# Substitutions at a nanobody interface with hydroxyacylglutathione hydrolase

The target, hydroxyacylglutathione hydrolase from Gammaproteobacteria: MYQLTTIPALETNYIWLLTNDKQQTVIVDPSTAKPVIDYLSRHSLKPVAILLTHHHDDHTAGVAELVKAYPEILVFGSATIQQKLQLPVHTVHESDKVQLENFDFQVIETPGHTLDHVVYYQAPYLFCGDTLFAGGCGRIFEGTHEQMFNSLKKLYQLPNQTLICCAHEYTLDNFKFALSVLPDDIDLLAQFEKIKELRKDNKITLPTTLELEKRTNLFLRWDDERIQQKLQITDSEQVFSKLRTMKDRF

The starting nanobody binder, numbered sequentially along its chain: QVQLQESGGGLVQAGGSLRLSCAASGSISSDYLMGWYRQAPGKEREFVATIYRSGSTNYADSVKGRFTISRDNAKNTVYLQMNSLKPEDTAVYYCAVTNPLNIRSVESVEYWGQGTQVTVSS

Backbone model:
Amino acid sequence: MYQLTTIPALETNYIWLLTNDKQQTVIVDPSTAKPVIDYLSRHSLKPVAILLTHHHDDHTAGVAELVKAYPEILVFGSATIQQKLQLPVHTVHESDKVQLENFDFQVIETPGHTLDHVVYYQAPYLFCGDTLFAGGCGRIFEGTHEQMFNSLKKLYQLPNQTLICCAHEYTLDNFKFALSVLPDDIDLLAQFEKIKELRKDNKITLPTTLELEKRTNLFLRWDDERIQQKLQITDSEQVFSKLRTMKDRF
Amino acid sequence: QVQLQESGGGLVQAGGSLRLSCAASGSISSDYLMGWYRQAPGKEREFVATIYRSGSTNYADSVKGRFTISRDNAKNTVYLQMNSLKPEDTAVYYCAVTNPLNIRSVESVEYWGQGTQVTVSS
Repeated sequence: MYQLTTIPALETNYIWLLTNDKQQTVIVDPSTAKPVIDYLSRHSLKPVAILLTHHHDDHTAGVAELVKAYPEILVFGSATIQQKLQLPVHTVHESDKVQLENFDFQVIETPGHTLDHVVYYQAPYLFCGDTLFAGGCGRIFEGTHEQMFNSLKKLYQLPNQTLICCAHEYTLDNFKFALSVLPDDIDLLAQFEKIKELRKDNKITLPTTLELEKRTNLFLRWDDERIQQKLQITDSEQVFSKLRTMKDRF
Repeated sequence: QVQLQESGGGLVQAGGSLRLSCAASGSISSDYLMGWYRQAPGKEREFVATIYRSGSTNYADSVKGRFTISRDNAKNTVYLQMNSLKPEDTAVYYCAVTNPLNIRSVESVEYWGQGTQVTVSS
């Protein structure tokens, strides 16, 4: 049906490619162009769209060269991205749909990391940029803790089998923080061992599933009684906010 | 300003074929799609098919496998080849230029043509 491909870029980024049975490909957050162009050419793939989650350079820097190489390619992103890139960008908002061929993405606004952040969902694939990571969530640079909390609550409601296709390889560091808060947690310990083995060999830890993240990601476990007792906080948003502050200082 | 002129409609027996064409005058952004929508008597206007300049296509489920959309970028013309026509395909067919978002909604349409009648007799 669809093939999901990851292309490592820069220090920690992943460029996601989603390819259908007609060899048509959607590119997500291209940090750089050349490895994407090389992959597309080597596999005779036709790029049809670029999906951009937010305006940061490590998610957008490959767009200009890709558009030059593939002039018919469509680019979707926020108005902030449109202004920044000075290229034809189709601006997206909450509940918009990006539909081309048999691709059918729903756009969900997820402010927090940046104000312009969006995610793209086509079941089971969630391209969530820097909002949700394996074992963590994005730092809050432009938004508020309340915004990020509400954004994560939207993603929490997706089906459990959802594949979390986030933009950075932060999993090992995220689990180190999580274990500093809950050192005896069985799910964290088991997953941490798997992650250590993958990272020892420089292997990707993504995608993960929303089901696994609900068990291991503290930033989704705001109603967990053990965390609430450890922090002496019962309000879910305040639990999230405290954890985010602790991680920023970790 | 964009103007769209449809042609090729008419009366055909069930099982038959028709080819619609739509020529666009004026400047169309390279990002926009051209396509076809239709309105049957007493019903709302509905999506049929769209095509990008790149040749990528979208079809309504009711026409997949029977209808083929194509375009000639040099002539700014889009075609709809309709095969295995059924009486339920009877409608006014409208050429459209659409925003690439929400393409199955008529609200995505920036420019409508005048429409061409297709009647499929049993």

All structures and binding outcomes here were predictions drawn from modeled interfaces, not measurements.

## The CDR2 and CDR3 loops

The first variant changed binder threonine 57 to arginine in CDR2 and leucine 101 to isoleucine in CDR3. Thr57 had hydrogen-bonded through its backbone to target Glu101, while Leu101 lay against target Phe76, Val92 and Val98. The variant was a better predicted binder and became the reference, the design on which later variants were built and judged. Arg57 only grazed target Glu101, while Ile101 met target Phe76, His90, Val92 and Asp96. Isoleucine's branching may have fitted this surface better, but neither substitution was tested alone.

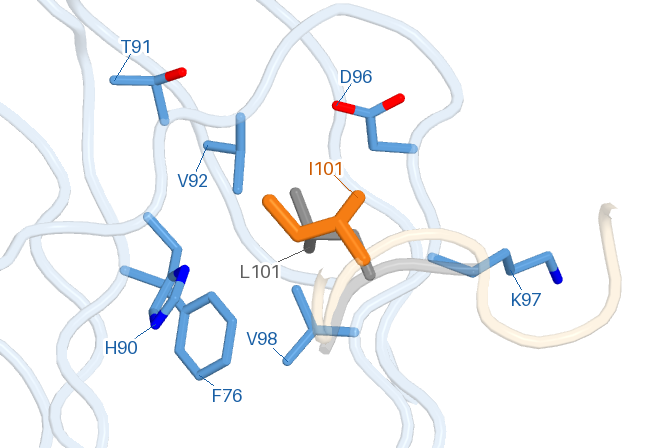
Leucine 101 to isoleucine, with the old side chain gray, the new one orange, and target residues including Phe76, His90 and Val92 blue. Here and below, any dashes link polar atoms that lie close in one sampled model; the text counts only contacts that most of the models share.

Next came serine 54 to arginine, at a CDR2 position that just brushed target Glu72. Predicted binding was far weaker, and the reference stood. No reliable binding arrangement emerged, so contacts could not explain the loss, but adding a positive charge near a glutamate was evidently not enough.

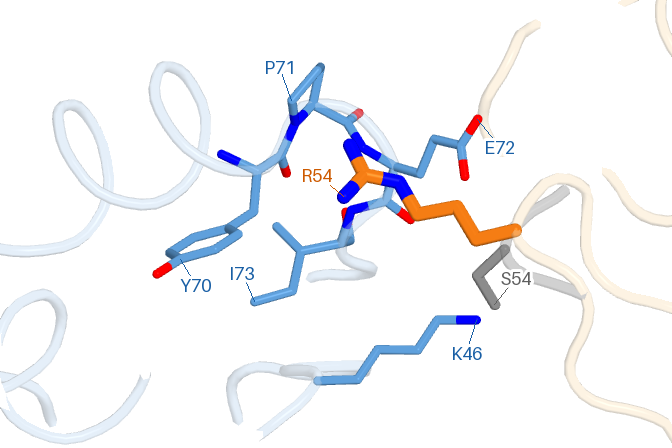
Serine 54 to arginine, overlaid on the reference pose near target Lys46 and Glu72.

Isoleucine 101 to threonine altered the binder side chain resting on target Phe76, His90, Val92 and Asp96. The calculation strongly disfavored it, and the variant could not be placed with confidence. Threonine branches like isoleucine but is smaller and polar, which suggested that this patch needed a larger hydrophobic group.

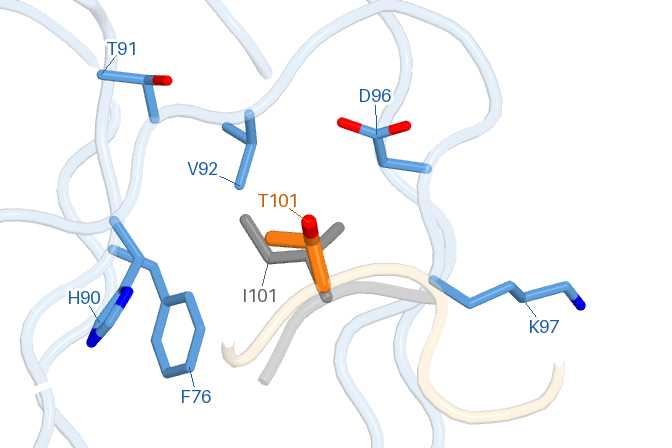
Isoleucine 101 to threonine, overlaid on the reference pose beside target Phe76, His90, Val92 and Asp96.

One position earlier in CDR3, proline 100 to serine replaced a ring that sat against target Phe76 and His90. This variant underperformed badly in silico and yielded no trustworthy pose. Proline offers nonpolar surface and restricts the backbone, and losing either property could have mattered.

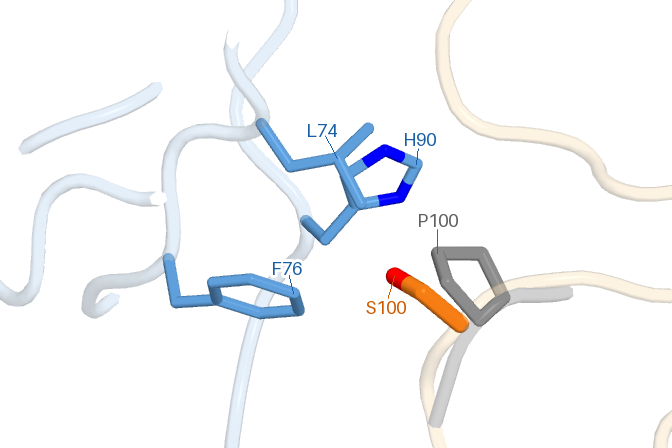
Proline 100 to serine, overlaid on the reference pose with target Leu74, Phe76 and His90.

In CDR2, tyrosine 52 to glutamate replaced a residue that contacted target Leu74 and Leu100 and hydrogen-bonded to the Gln99 backbone. Predicted binding was about the same, so the reference kept Tyr52. Glu52 only skimmed target Leu74, Leu100 and Glu101, while binder Ser56 gained a hydrogen bond to target Gln24. That bond may have offset the loss, or the ring may have contributed little in this pose.

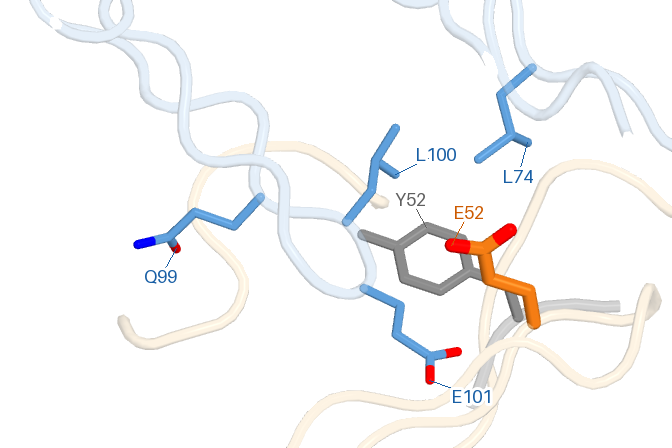
Tyrosine 52 to glutamate, with target Leu74, Gln99, Leu100 and Glu101.

## CDR1 and its surroundings

Aspartate 31 to asparagine removed the charge from a CDR1 residue that touched target Pro88 and His90 and bonded to His90 through its own backbone. The result was a far better predicted binder and became the reference. The nanobody shifted, and Asn31 now hydrogen-bonded to the backbone of target Glu72 and lay against Leu74. The backbone of binder Ser30 also bonded to Glu72, and binder Tyr32 gained packing with target Leu74 and a hydrogen bond to His90. Some packing by binder Tyr52, Pro100 and Ile101 was lost. Unlike aspartate, asparagine can donate a side-chain hydrogen bond to a backbone carbonyl, which plausibly let CDR1 settle beside an acidic residue.

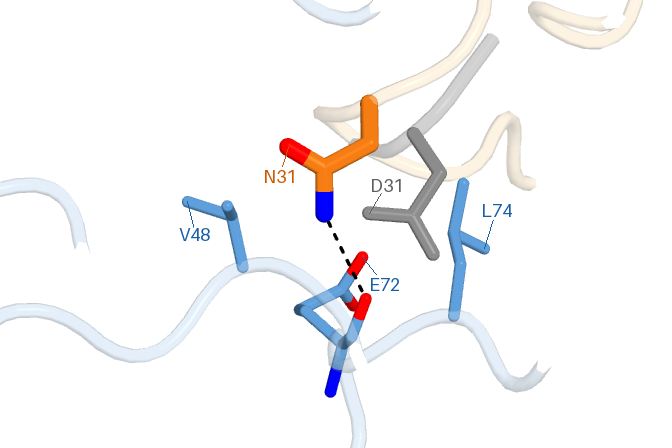
Aspartate 31 to asparagine, with the earlier binder overlaid on the new pose near target Val48, Glu72 and Leu74.

Serine 29 to asparagine lengthened a CDR1 side chain that scarcely reached target Glu72 and Leu74. The calculation favored this variant, and it was carried forward as the reference. Asn29 formed a hydrogen bond to the backbone of target Glu72, probably because its amide could span a gap that serine could not.

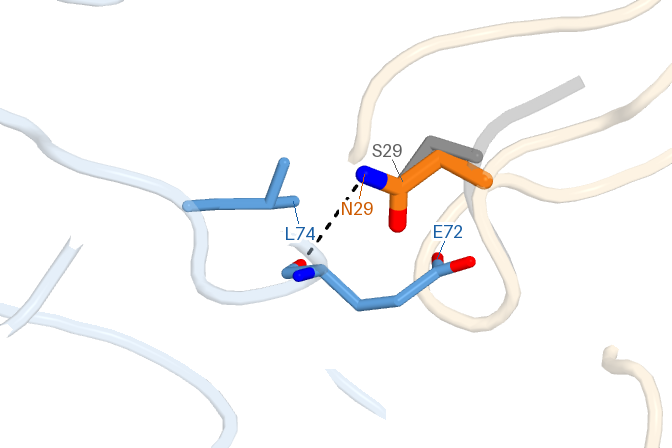
Serine 29 to asparagine, beside target Glu72 and Leu74.

The next variant combined tyrosine 32 to arginine with proline 100 to isoleucine. Binder Tyr32 had contacted target Leu74 and hydrogen-bonded to His90; binder Pro100 had nestled among target Leu74, Phe76 and Leu100, sharing a backbone hydrogen bond with Gln99. The pair was far inferior by the score. In a shifted pose, Arg32 found no stable partner, Ile100 touched target Leu74, Phe76 and His90, and binder residues 29 to 31 lost hydrogen bonds to target Glu72. Either original ring may have helped position CDR1.

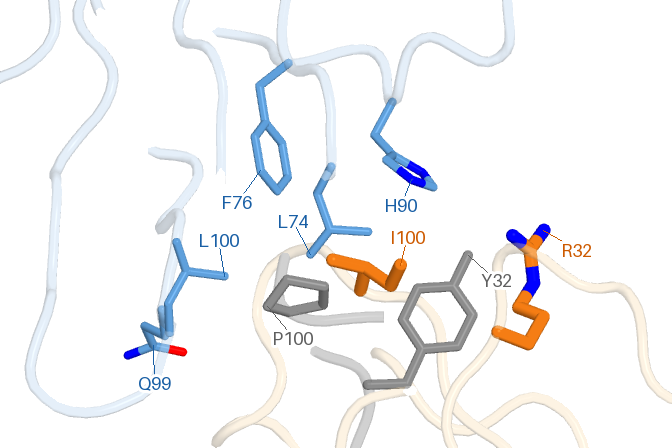
Tyrosine 32 to arginine and proline 100 to isoleucine, with target Leu74, Phe76, His90, Gln99 and Leu100.

## Around target Glu72, Gln99 and Glu101

Serine 54 to alanine and serine 56 to threonine were made together in CDR2. In the current reference, Ser54 hydrogen-bonded to target Glu101, which Ser56 only brushed. Predicted binding was much weaker. Ala54 lay against target Glu72 and Thr56 against Glu101, but the nanobody had moved and CDR1 lost bonds to Glu72. Removing the Ser54 hydroxyl was a plausible cause, though the paired substitution left this unproven.

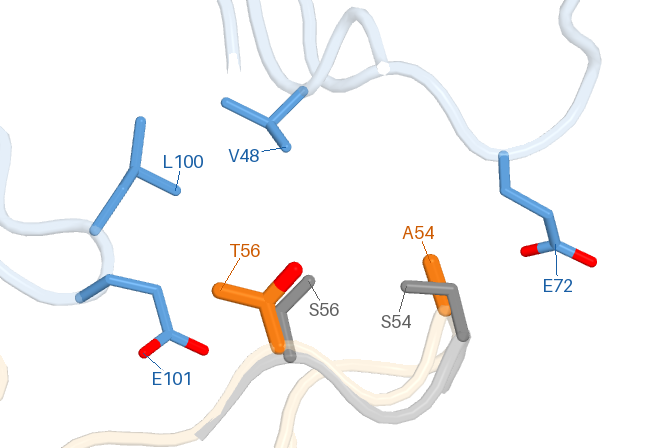
Serine 54 to alanine and serine 56 to threonine, with the earlier binder overlaid on the new pose near target Glu72 and Glu101.

Isoleucine 103 to glutamine changed a CDR3 residue that rested on target Gln99 and bonded to it through the binder backbone. This was a much poorer predicted binder. Gln103 still touched Gln99 but now bonded to that residue's backbone, while the pose shifted and CDR1 again lost bonds to target Glu72. The new polar group may have favored an alignment that suited the rest of the interface less well.

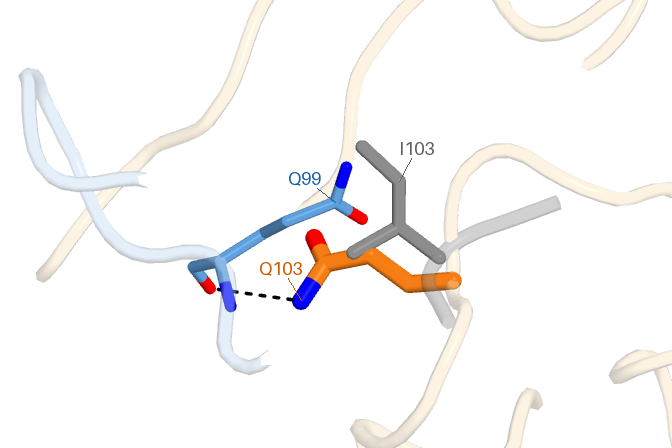
Isoleucine 103 to glutamine, beside target Gln99.

Another variant paired asparagine 31 to tyrosine with tyrosine 52 to phenylalanine. Binder Asn31 had engaged the target's Glu72 backbone and Leu74, while Tyr52 had lain along target residues 99 to 101 and bonded to the Gln99 backbone. The calculation heavily disfavored the pair. Tyr31 made no consistent contact, and Phe52, lacking a hydroxyl, kept only its packing with target Leu100 and Glu101. Binder Arg53 gained a salt bridge to target Glu72, but binder Asn29, Ser30 and Tyr32 lost hydrogen bonds. Position 31 seemed the likelier cause, although position 52 had tolerated change only in an earlier pose.

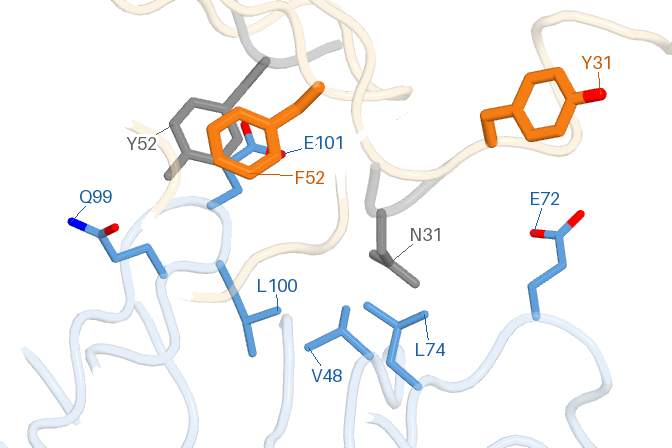
Asparagine 31 to tyrosine and tyrosine 52 to phenylalanine, with target Glu72, Leu74, Gln99, Leu100 and Glu101.

Serine 54 to tyrosine put a large ring where the binder had hydrogen-bonded to target Glu101. It underperformed by a wide margin in silico. Tyr54 lay against target Val48 and Leu74 in a displaced pose that cost CDR1 bonds to Glu72. Taken with the arginine and alanine variants, this suggested that position 54 suited a residue both small and polar.

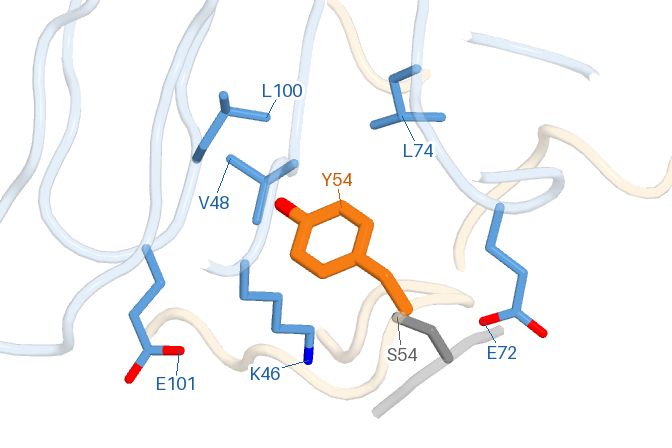
Serine 54 to tyrosine, with the earlier binder overlaid on the new pose near target Val48, Glu72, Leu74 and Glu101.

## Along the target strand facing CDR3

Serine 30 to threonine was combined with isoleucine 101 to leucine, a return to the starting residue there. Binder Ser30 had bonded to target Glu72 through both backbone and side chain, and Ile101 had touched target Phe76, His90 and Asp96. By the score, the variant was greatly inferior. Leu101 regained its original contacts with target Phe76, Val92 and Val98, but the pose moved, Thr30 had no lasting contact, and binder Asn29 and Asn31 lost their bonds to Glu72. Either threonine's extra methyl group or leucine's different shape could have dislodged CDR1.

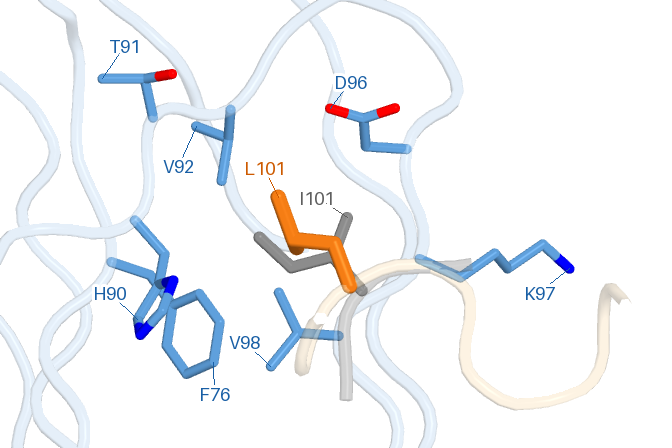
Isoleucine 101 to leucine, with target Phe76, His90, Val92, Asp96 and Val98.

Asparagine 102 to tyrosine replaced a CDR3 side chain that hydrogen-bonded to target Asp96 and the Lys97 backbone. Predicted binding became far weaker. Tyr102 kept the backbone-to-backbone bond with target Lys97 and lay against that residue, but the side-chain bonds were gone. The ring apparently could not replace a compact amide fitted to the strand.

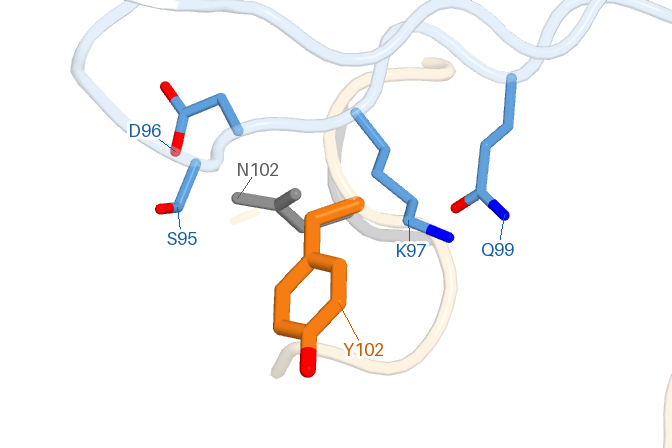
Asparagine 102 to tyrosine, with target Ser95, Asp96, Lys97 and Gln99.

Isoleucine 103 to phenylalanine enlarged the binder residue that leaned on target Gln99 and bonded to it through the backbone. The variant was strongly disfavored by the calculation. Phe103 retained both interactions, so the contacts did not explain the outcome.

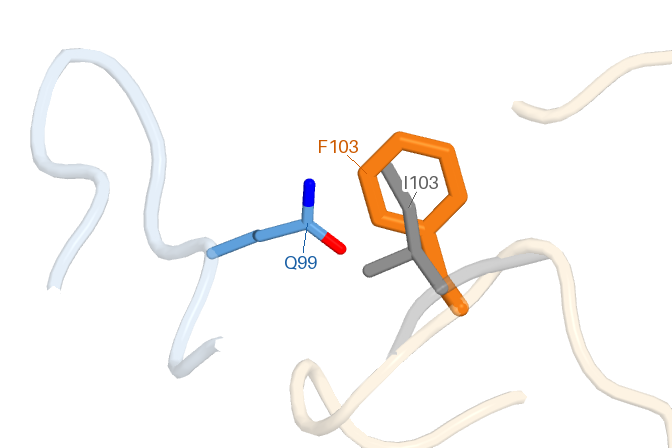
Isoleucine 103 to phenylalanine, beside target Gln99.

## The whole interface

The best design carried serine 29 to asparagine, aspartate 31 to asparagine, threonine 57 to arginine and leucine 101 to isoleucine. It was a far better predicted binder than the start, with a confidently modeled interface.

Its sequence: QVQLQESGGGLVQAGGSLRLSCAASGSINSNYLMGWYRQAPGKEREFVATIYRSGSRNYADSVKGRFTISRDNAKNTVYLQMNSLKPEDTAVYYCAVTNPINIRSVESVEYWGQGTQVTVSS

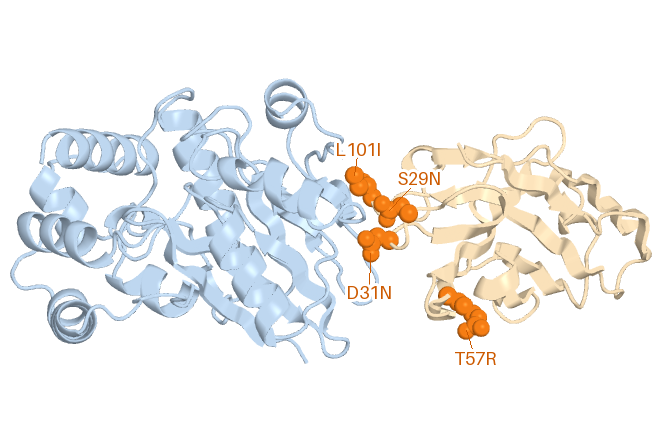
The final complex, with the target pale blue, the binder pale orange, and side chains that differ from the start as orange spheres.

The predictions favored a binder whose CDR1 hydrogen-bonded to target Glu72 through compact, neutral polar residues: Asn29, Ser30 and Asn31. Beside them, they favored the binder rings of Tyr32 and Pro100 and the hydrophobic Ile101 over the target patch of Leu74, Phe76 and His90. Further along CDR3, the preferred residues were Asn102, bonding to target Asp96 and Lys97, and the aliphatic Ile103 against Gln99. In CDR2, the small hydroxyl-bearing Ser54 suited target Glu101, while the individual value of Tyr52 and Arg57 remained uncertain.

The calculations argued against bulky residues at binder position 54, small polar ones at 100 or 101, aromatic ones at 102 or 103, glutamine at 103, and aspartate at 31. Many disfavored variants gained contacts elsewhere while losing CDR1 bonds to target Glu72, so the predictions favored preserving that network over adding new packing.